The target is a bacterial MutT/NUDIX family protein: MNKEVRVGVASVILREGLILLGERIGSHGAHTWATPGGHLELGESIEECAKRETFEETGLVVDSMKKLGFTNDIFEKENKHYVTLFVLASCTDGEPQVSEPDKCKQWKWCKLDDLPHPLFLPLTNLLQENPNLSEVT

The starting binder is a 118-residue nanobody: EVKLVESGGGLVQPGGSLRLSCAASGFTISDTYMGWYRQTPGKQRDLVADIDYDGGTYYGDSVKGRFTISRDNTKNTVYLQMNSLKPEDTAVYYCAAVDSDDYDYYYWGQGTQVTVSS

This is the structural model for those sequences.
């Protein structure tokens, strides 16, 4: 029985107007498209988590992080509850690799006006609140 | 102790059928994401099919229409019915379960060999 609210960190990576999304498998929101991300660990900064999870999942090294907001994401079917912290991260070089093939089927650079569907719930919630993916203060 | 035990693999001719079974113990599959993966030597495991908490199913493009994943909650067992088998389906097939209470930890079975050959 999941009795806790968990905190996730998700990295929005934009390159030439495209957003990096992966097809999730093996967990809540399986077969939806999401940014790189994962659980915030004890003692870890948000920036550290974003860098670690992005590298672990894609092999990409990111920097220059800006806040995009947070979402309150209730996965009723899976009985999970996340607060997801979104950051905008810069990555100028490299192509994503599927480093965790049991958890992600593929990575794609997607047009913001032609996103793949369905989207992972936190990303849907982010886009409803911050459709232009603008930094927040 | 969580255990997954695959069975039903073997040698079969192209066009044939096999049914794989994954018997689970130590947890209840009805609350768990369950999947079948396959792996050939030197390559990463590929998702073949999965079944989510409400019975929704997904199939990889190369097996869609030929394979069917199902579960029997009374036997705590997940199945993969494989029809119209092709040589490219030759692999070790693994059953997987994801423990969402342990930060999406993966449990794997030992694997069962499927060989499709003339």
């Amino acid at each position: 029985m999941n009795k806790e609210v968990r905190v996730g960190v998700a990295s929005v990576i934009l390159r030439e107007g495209l957003i990096l999304l992966g097809e999730r498998i093996g967990s809540h929101g399986a077969h939806t498209w999401a940014t790189p991300g994962g659980h915030l660990e004890l003692g870890e900064s948000i920036e550290e988590c974003a860098k670690r999870e992005t590298f672990e999942e894609t092999g990409l090294v990111v920097d220059s992080m800006k806040k995009l907001g947070f979402t309150n994401d209730i996965f009723e079917k899976e009985n999970k509850h996340y607060v997801t912290l979104f950051v905008l991260a810069s990555c100028t070089d490299g192509e994503p690799q599927v480093s965790e093939p049991d958890k992600c089927k593929q990575w794609k650079w997607c047009k913001l006006d032609d996103l793949p569907h369905p989207l992972f719930l936190p990303l849907t919630n982010l886009l409803q609140e911050n459709p232009n993916l603008s930094e927040v203060t | 102790e969580v255990k997954l035990v695959e069975s039903g693999g073997g040698l079969v001719q192209p066009g044939g059928s096999l049914r794989l079974s994954c018997a689970a113990s130590g947890f209840t599959i009805s609350d768990t994401y369950m999947g079948w993966y396959r792996q050939t030597p030197g390559k990463q495991r590929d998702l073949v099919a999965d079944i989510d908490y409400d019975g929704g199913t997904y199939y990889g493009d190369s097996v869609k229409g030929r394979f069917t994943i199902s579960r029997d909650n009374t036997k705590n067992t997940v199945y993969l019915q494989m029809n119209s088998l092709k040589p490219e389906d030759t692999a070790v097939y693994y059953c997987a379960a994801v423990d969402s209470d342990d930060y999406d930890y993966y449990y794997w079975g030992q694997g069962t060999q499927v060989t499709v050959s003339s």

The site is mostly loops: target Ile25 to His31 and the stretch around Asp102 and Lys103, along with helical Lys77 and Glu78 and strand residues such as His39 and Lys80. Numbering is sequential along each chain and follows no antibody scheme. All structures and binding outcomes here are computed, and none has been measured.

## Mutant 1: Tyr33Phe, Tyr53Ser, Asp104Ile

The prediction is that these swaps greatly weaken binding. In the starting binder, Tyr33 (CDR1) hydrogen-bonds to the target's Gly26 backbone, Tyr53 (CDR2) rests against target Lys77 and Glu78, and Asp104 (CDR3) bonds to target Ser27 and pairs with Lys80. The swaps remove a hydroxyl, a ring and a charge. No reliable pose emerges, and their effects cannot be separated. The start remains the working design.

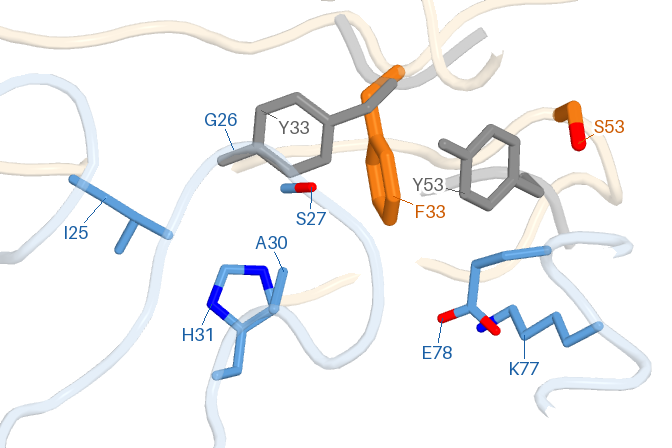
Tyr33Phe and Tyr53Ser, with old side chains in gray, new ones in orange and target residues, including Gly26, Lys77 and Glu78, in blue. The close-ups each come from a single predicted structure, whose polar contacts are dashed; only those that persist from model to model count as bonds in the text.

## Mutant 2: Tyr53Phe, Asp101Ile, Asp104Arg

Incorporating these swaps is expected to reduce affinity sharply. Binder Asp101 in CDR3 originally hydrogen-bonds to target Met1 and Arg6, but the mutant cannot be placed with confidence. Removing two acids and adding an arginine plausibly suits the target's basic Arg6 and Lys80 poorly. None of the swaps is kept.

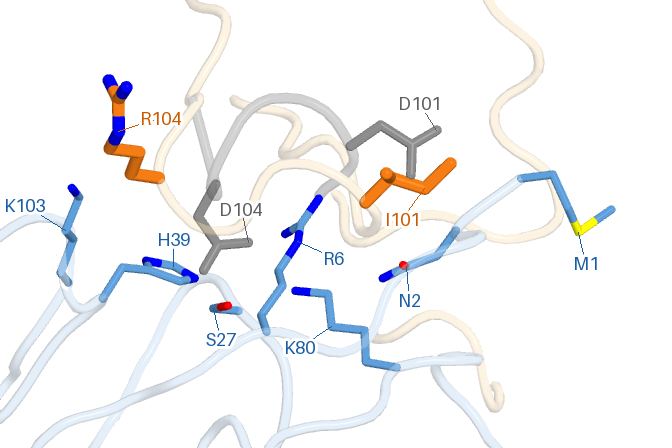
Asp104Arg and Asp101Ile laid onto the earlier pose, with target Met1, Arg6, Ser27 and Lys80.

## Mutant 3: Tyr53Ile, Tyr106His

This mutant is predicted to bind better and becomes the working design. Binder Ile53 covers target Lys77 and Glu78 as tyrosine does, so a ring seems unnecessary there. In CDR3, His106 keeps the bond to the target's Gly26 backbone and the contact with Lys103, but lets go of Asp102. The backbone of binder Asp104 gains a bond to target Lys103. Either swap could account for the improvement.

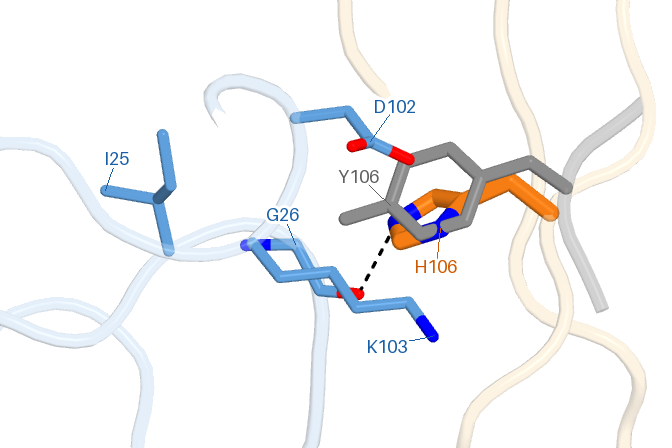
Tyr106His with target Gly26, Asp102 and Lys103.

## Mutant 4: Ile53Ser, His106Arg

The expectation is that this pair leaves binding about unchanged, and neither swap is kept. Binder Arg106 preserves histidine's contacts and adds a salt bridge to target Asp102. The small Ser53, however, only grazes target Lys77, and binder Asp54 loses its salt bridge to that lysine. A gain in one loop may cancel a loss in the other.

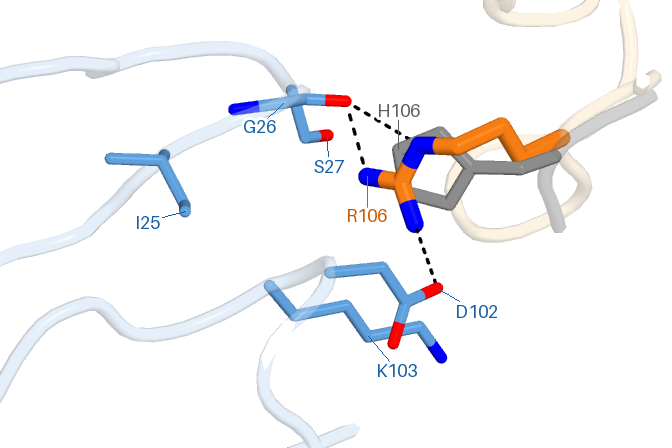
His106Arg with target Gly26, Asp102 and Lys103.

## Mutant 5: Asp54His

Incorporating Asp54His is predicted to reduce affinity, so aspartate stays. Histidine at this CDR2 position still lies against target Lys77, but the salt bridges from binder positions 52 and 54 both disappear, and binder Ile53 loses target Glu78. The lysine appears to need an acidic partner as well as contact.

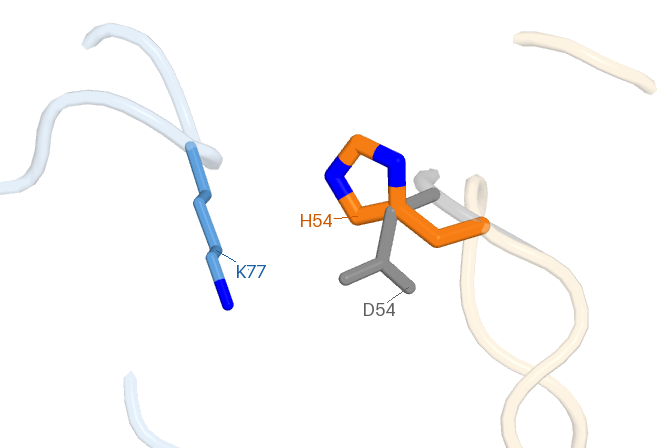
Asp54His beside target Lys77.

## Mutant 6: His106Trp

The His106Trp mutant is modelled as binding worse and is set aside. Tryptophan lies across target Gly26, Asp102 and Lys103 without histidine's hydrogen bond to the Gly26 backbone. Its bulk may also disturb CDR3: binder Tyr103 leaves target Lys80 and Tyr82, while binder Asp104 trades its bond to target Lys103 for a salt bridge to Lys80.

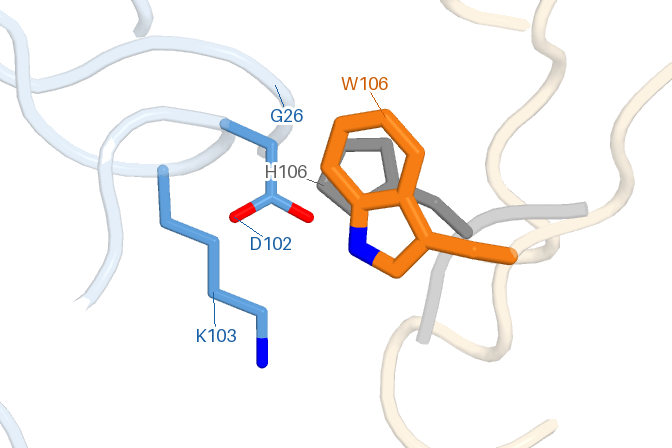
His106Trp with target Gly26, Asp102 and Lys103.

## Mutant 7: Ile53Asp

The prediction is that Ile53Asp weakens binding, so isoleucine stays. Aspartate hardly reaches target Lys77 and Glu78, both of which isoleucine covers. Lost nonpolar contact may contribute, and a third acid between binder Asp52 and Asp54 is probably unwelcome near target Glu78.

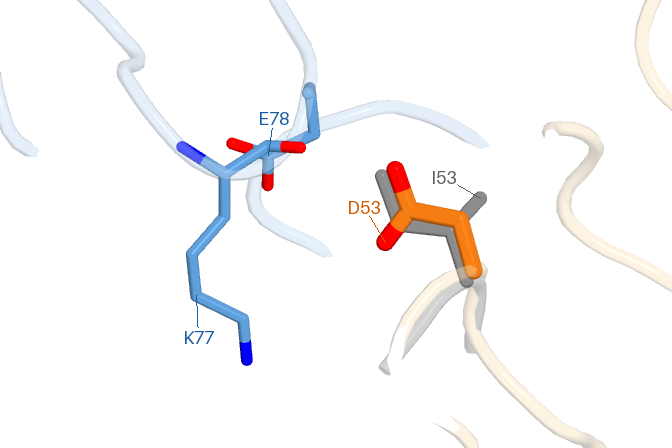
Ile53Asp beside target Lys77 and Glu78.

## Mutant 8: Ser100Ala, Tyr103Glu, His106Arg

Incorporating these CDR3 swaps is expected to boost affinity, and all three enter the working design. Binder position 100 makes little contact as either residue. Binder Glu103 gives up tyrosine's broad contact with target Arg6, His39 and Tyr82, but stays against Lys80 and hydrogen-bonds to the side chain and backbone of His28.

Binder Arg106 adds a salt bridge to target Asp102 and a bond to its backbone, although it also sits near the like charge of target Lys103. Binder Asp104 now pairs with that lysine, perhaps easing the repulsion. Better polar matching is a plausible explanation, but no single swap can take the credit.

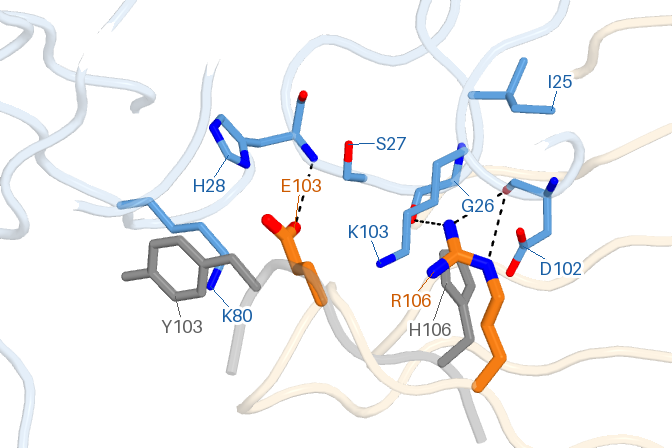
Tyr103Glu and His106Arg with target His28, Lys80, Asp102 and Lys103.

## Mutant 9: Asp50Thr, Val98His

This mutant is predicted to bind far worse and is dropped. In the working design, Asp50 (CDR2) hydrogen-bonds to target His31, and binder Val98 (CDR3) sits against target Gly26. Threonine removes the carboxylate and histidine may crowd the target loop, but there is no dependable pose in which to check either idea.

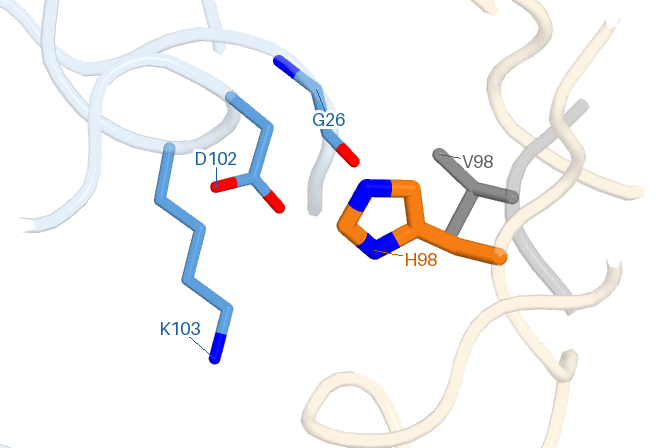
Binder Val98His with target Gly26, Asp102 and Lys103.

## Mutant 10: Asp50Thr, Ile53Lys, Val98Asn

The expectation is that these swaps greatly weaken binding, and none is carried forward. The new contacts are too uncertain to read. Besides removing the acid that bonds to target His31, the swaps put a positive charge near target Lys77 and a polar amide where valine meets target Gly26. Asp50Thr is shared with the previous mutant, which makes it a suspect without isolating it.

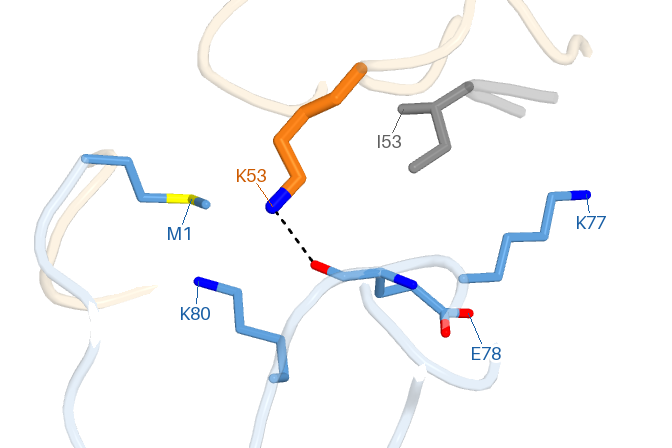
Ile53Lys with target Lys77, Glu78 and Lys80.

## Mutant 11: Asp50Phe

Incorporating Asp50Phe is computed to reduce affinity steeply, so aspartate stays. The ring meets target Gly26 in place of the bond to His31, and the whole binder shifts. Its framework residues Tyr37 and Gln44 lose their bonds to the target backbone at Asp102 and Val98, respectively. This lone swap suggests that position 50 helps seat the binder and cannot accommodate a bulky nonpolar group.

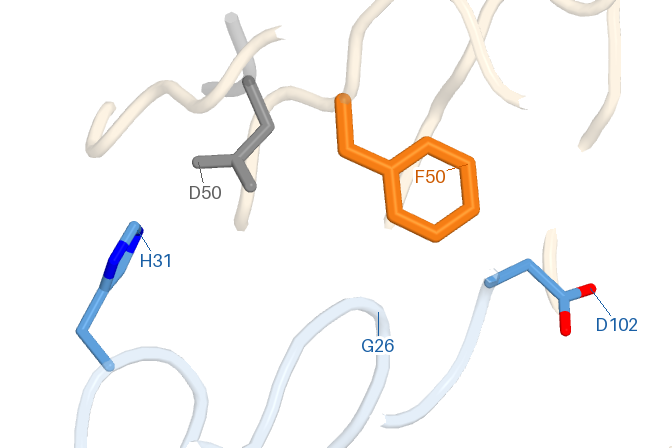
Asp50Phe with target Gly26, His31 and Asp102.

## Mutant 12: Asp50Ser, Asp104Phe

This mutant is predicted to bind far worse and is discarded. It removes the acids that engage target His31 and Lys103, and no trustworthy pose results. Serine may be too short to replace binder Asp50, and phenylalanine cannot form the salt bridge of binder Asp104. Either loss could be responsible.

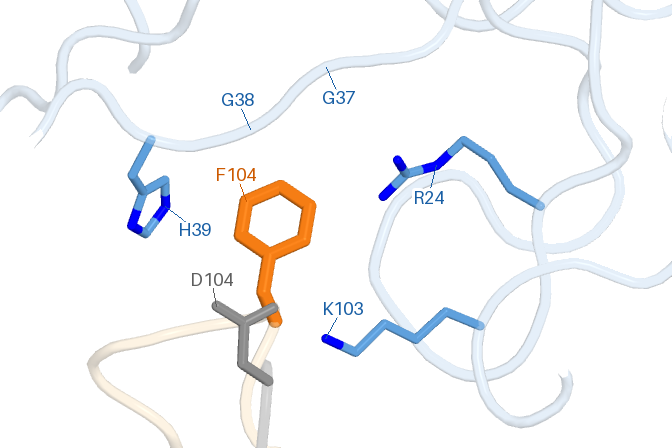
Asp104Phe with target Arg24, His39 and Lys103.

## Mutant 13: Tyr33Leu, Arg106Trp

The prediction is that this pair leaves binding roughly unchanged, and the working design stands. Binder Leu33 still touches target Gly26 but lacks tyrosine's bonds to Gly26 and His31. Binder Trp106 covers target Gly26, Asp102 and Lys103 without arginine's hydrogen bonds or salt bridge. Relief of the repulsion with target Lys103, plus a new salt bridge from binder Glu103 to target Lys80, may compensate.

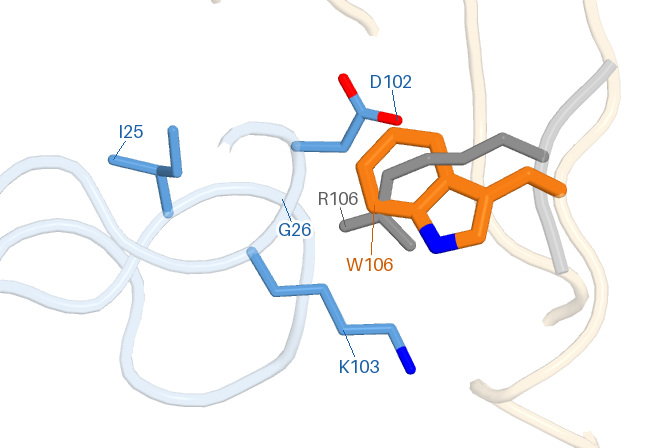
Arg106Trp with target Gly26, Asp102 and Lys103.

## Mutant 14: Tyr58Val, Glu103Gln

Incorporating these swaps is expected to reduce affinity greatly, and neither is kept. In CDR2, Val58 loses tyrosine's bonds to target Glu23 and Lys105, though it touches Ile25, His31 and Lys105. Binder Gln103 keeps both bonds to target His28 but offers no charge to nearby Lys80. Binder Asp52 also loses its salt bridge to target Lys77, and binder Asp104 its backbone bond to target Lys103. These scattered losses may add up, but cannot be assigned to one swap.

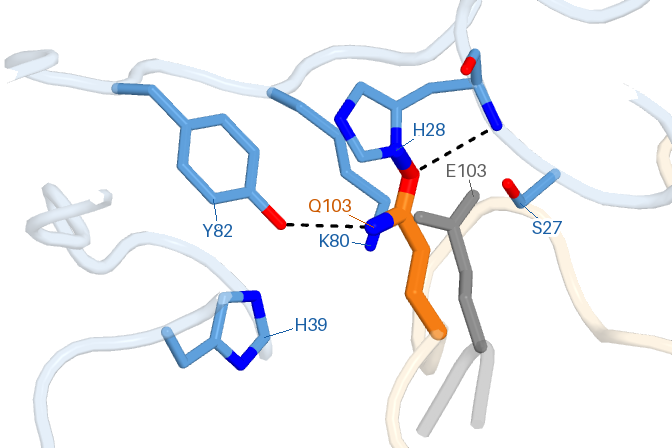
Glu103Gln with target His28, His39, Lys80 and Tyr82.

## Mutant 15: Tyr58Gly

The Tyr58Gly mutant is predicted to bind better and becomes the working design. Glycine gives up the bonds to target Glu23 and Lys105 and scarcely meets His31, so those bonds appear dispensable. Binder Asp50 gains a bond to the target's Gly26 backbone and binder Tyr33 reaches target Glu78, while binder Asp54 loses its salt bridge to target Lys77. Removing the ring may let its neighbours settle more favorably, though the contacts do not fully explain the gain.

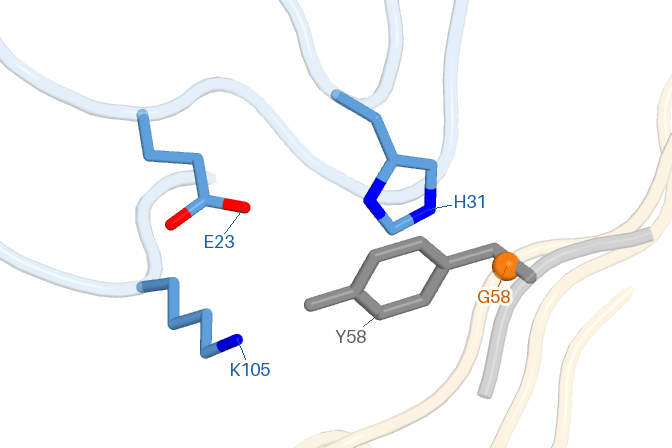
Tyr58Gly with target Glu23, His31 and Lys105.

## The final design

The best design carries Tyr53Ile, Tyr58Gly, Ser100Ala, Tyr103Glu and Tyr106Arg. It has a confidently modelled interface and is predicted to bind far better than the start.

Its sequence is: EVKLVESGGGLVQPGGSLRLSCAASGFTISDTYMGWYRQTPGKQRDLVADIDIDGGTGYGDSVKGRFTISRDNTKNTVYLQMNSLKPEDTAVYYCAAVDADDEDYRYWGQGTQVTVSS

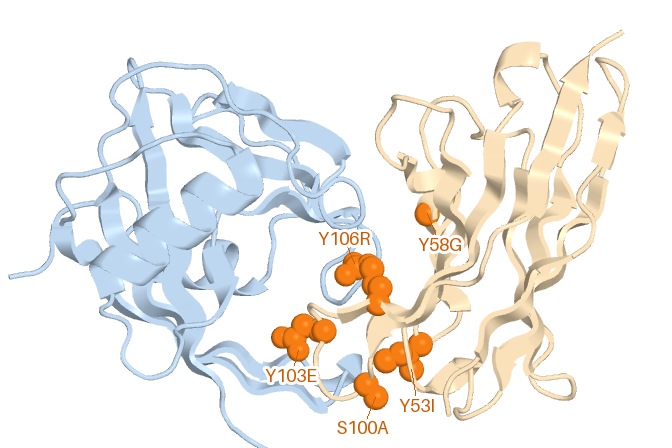
The final complex, with the target in pale blue, the binder in pale orange and side chains that differ from the start as orange spheres.

## What this target wants

The predictions favor a binder that hydrogen-bonds to the target's Ile25 to His31 stretch and offers acids to the surrounding lysines. The clearest case is binder Asp50, which bonds to target Gly26 and His31. Every mutant replacing it is predicted to bind far worse, as is every mutant replacing binder Asp104, although that residue is never swapped alone. Acids are also favored at binder positions 52 and 54, beside target Lys77.

In CDR3, the favored combination places Glu103 against target His39, Lys80 and Tyr82, and Arg106 against target Asp102 and nearby backbone. Tryptophan at 106 fares worse than histidine, yet matches the arginine design when paired with Leu33, so context matters. Framework Tyr37, Gln44 and Trp108 hold the target loop around Asp102, while binder Leu47 meets target Ile25.

Elsewhere in the binder, the predictions favor nonpolar isoleucine at 53, against target Glu78, and glycine over tyrosine at 58. They argue against a bulky ring at 50, another acid at 53, and stripping negative charge from the positions that face the target's lysines.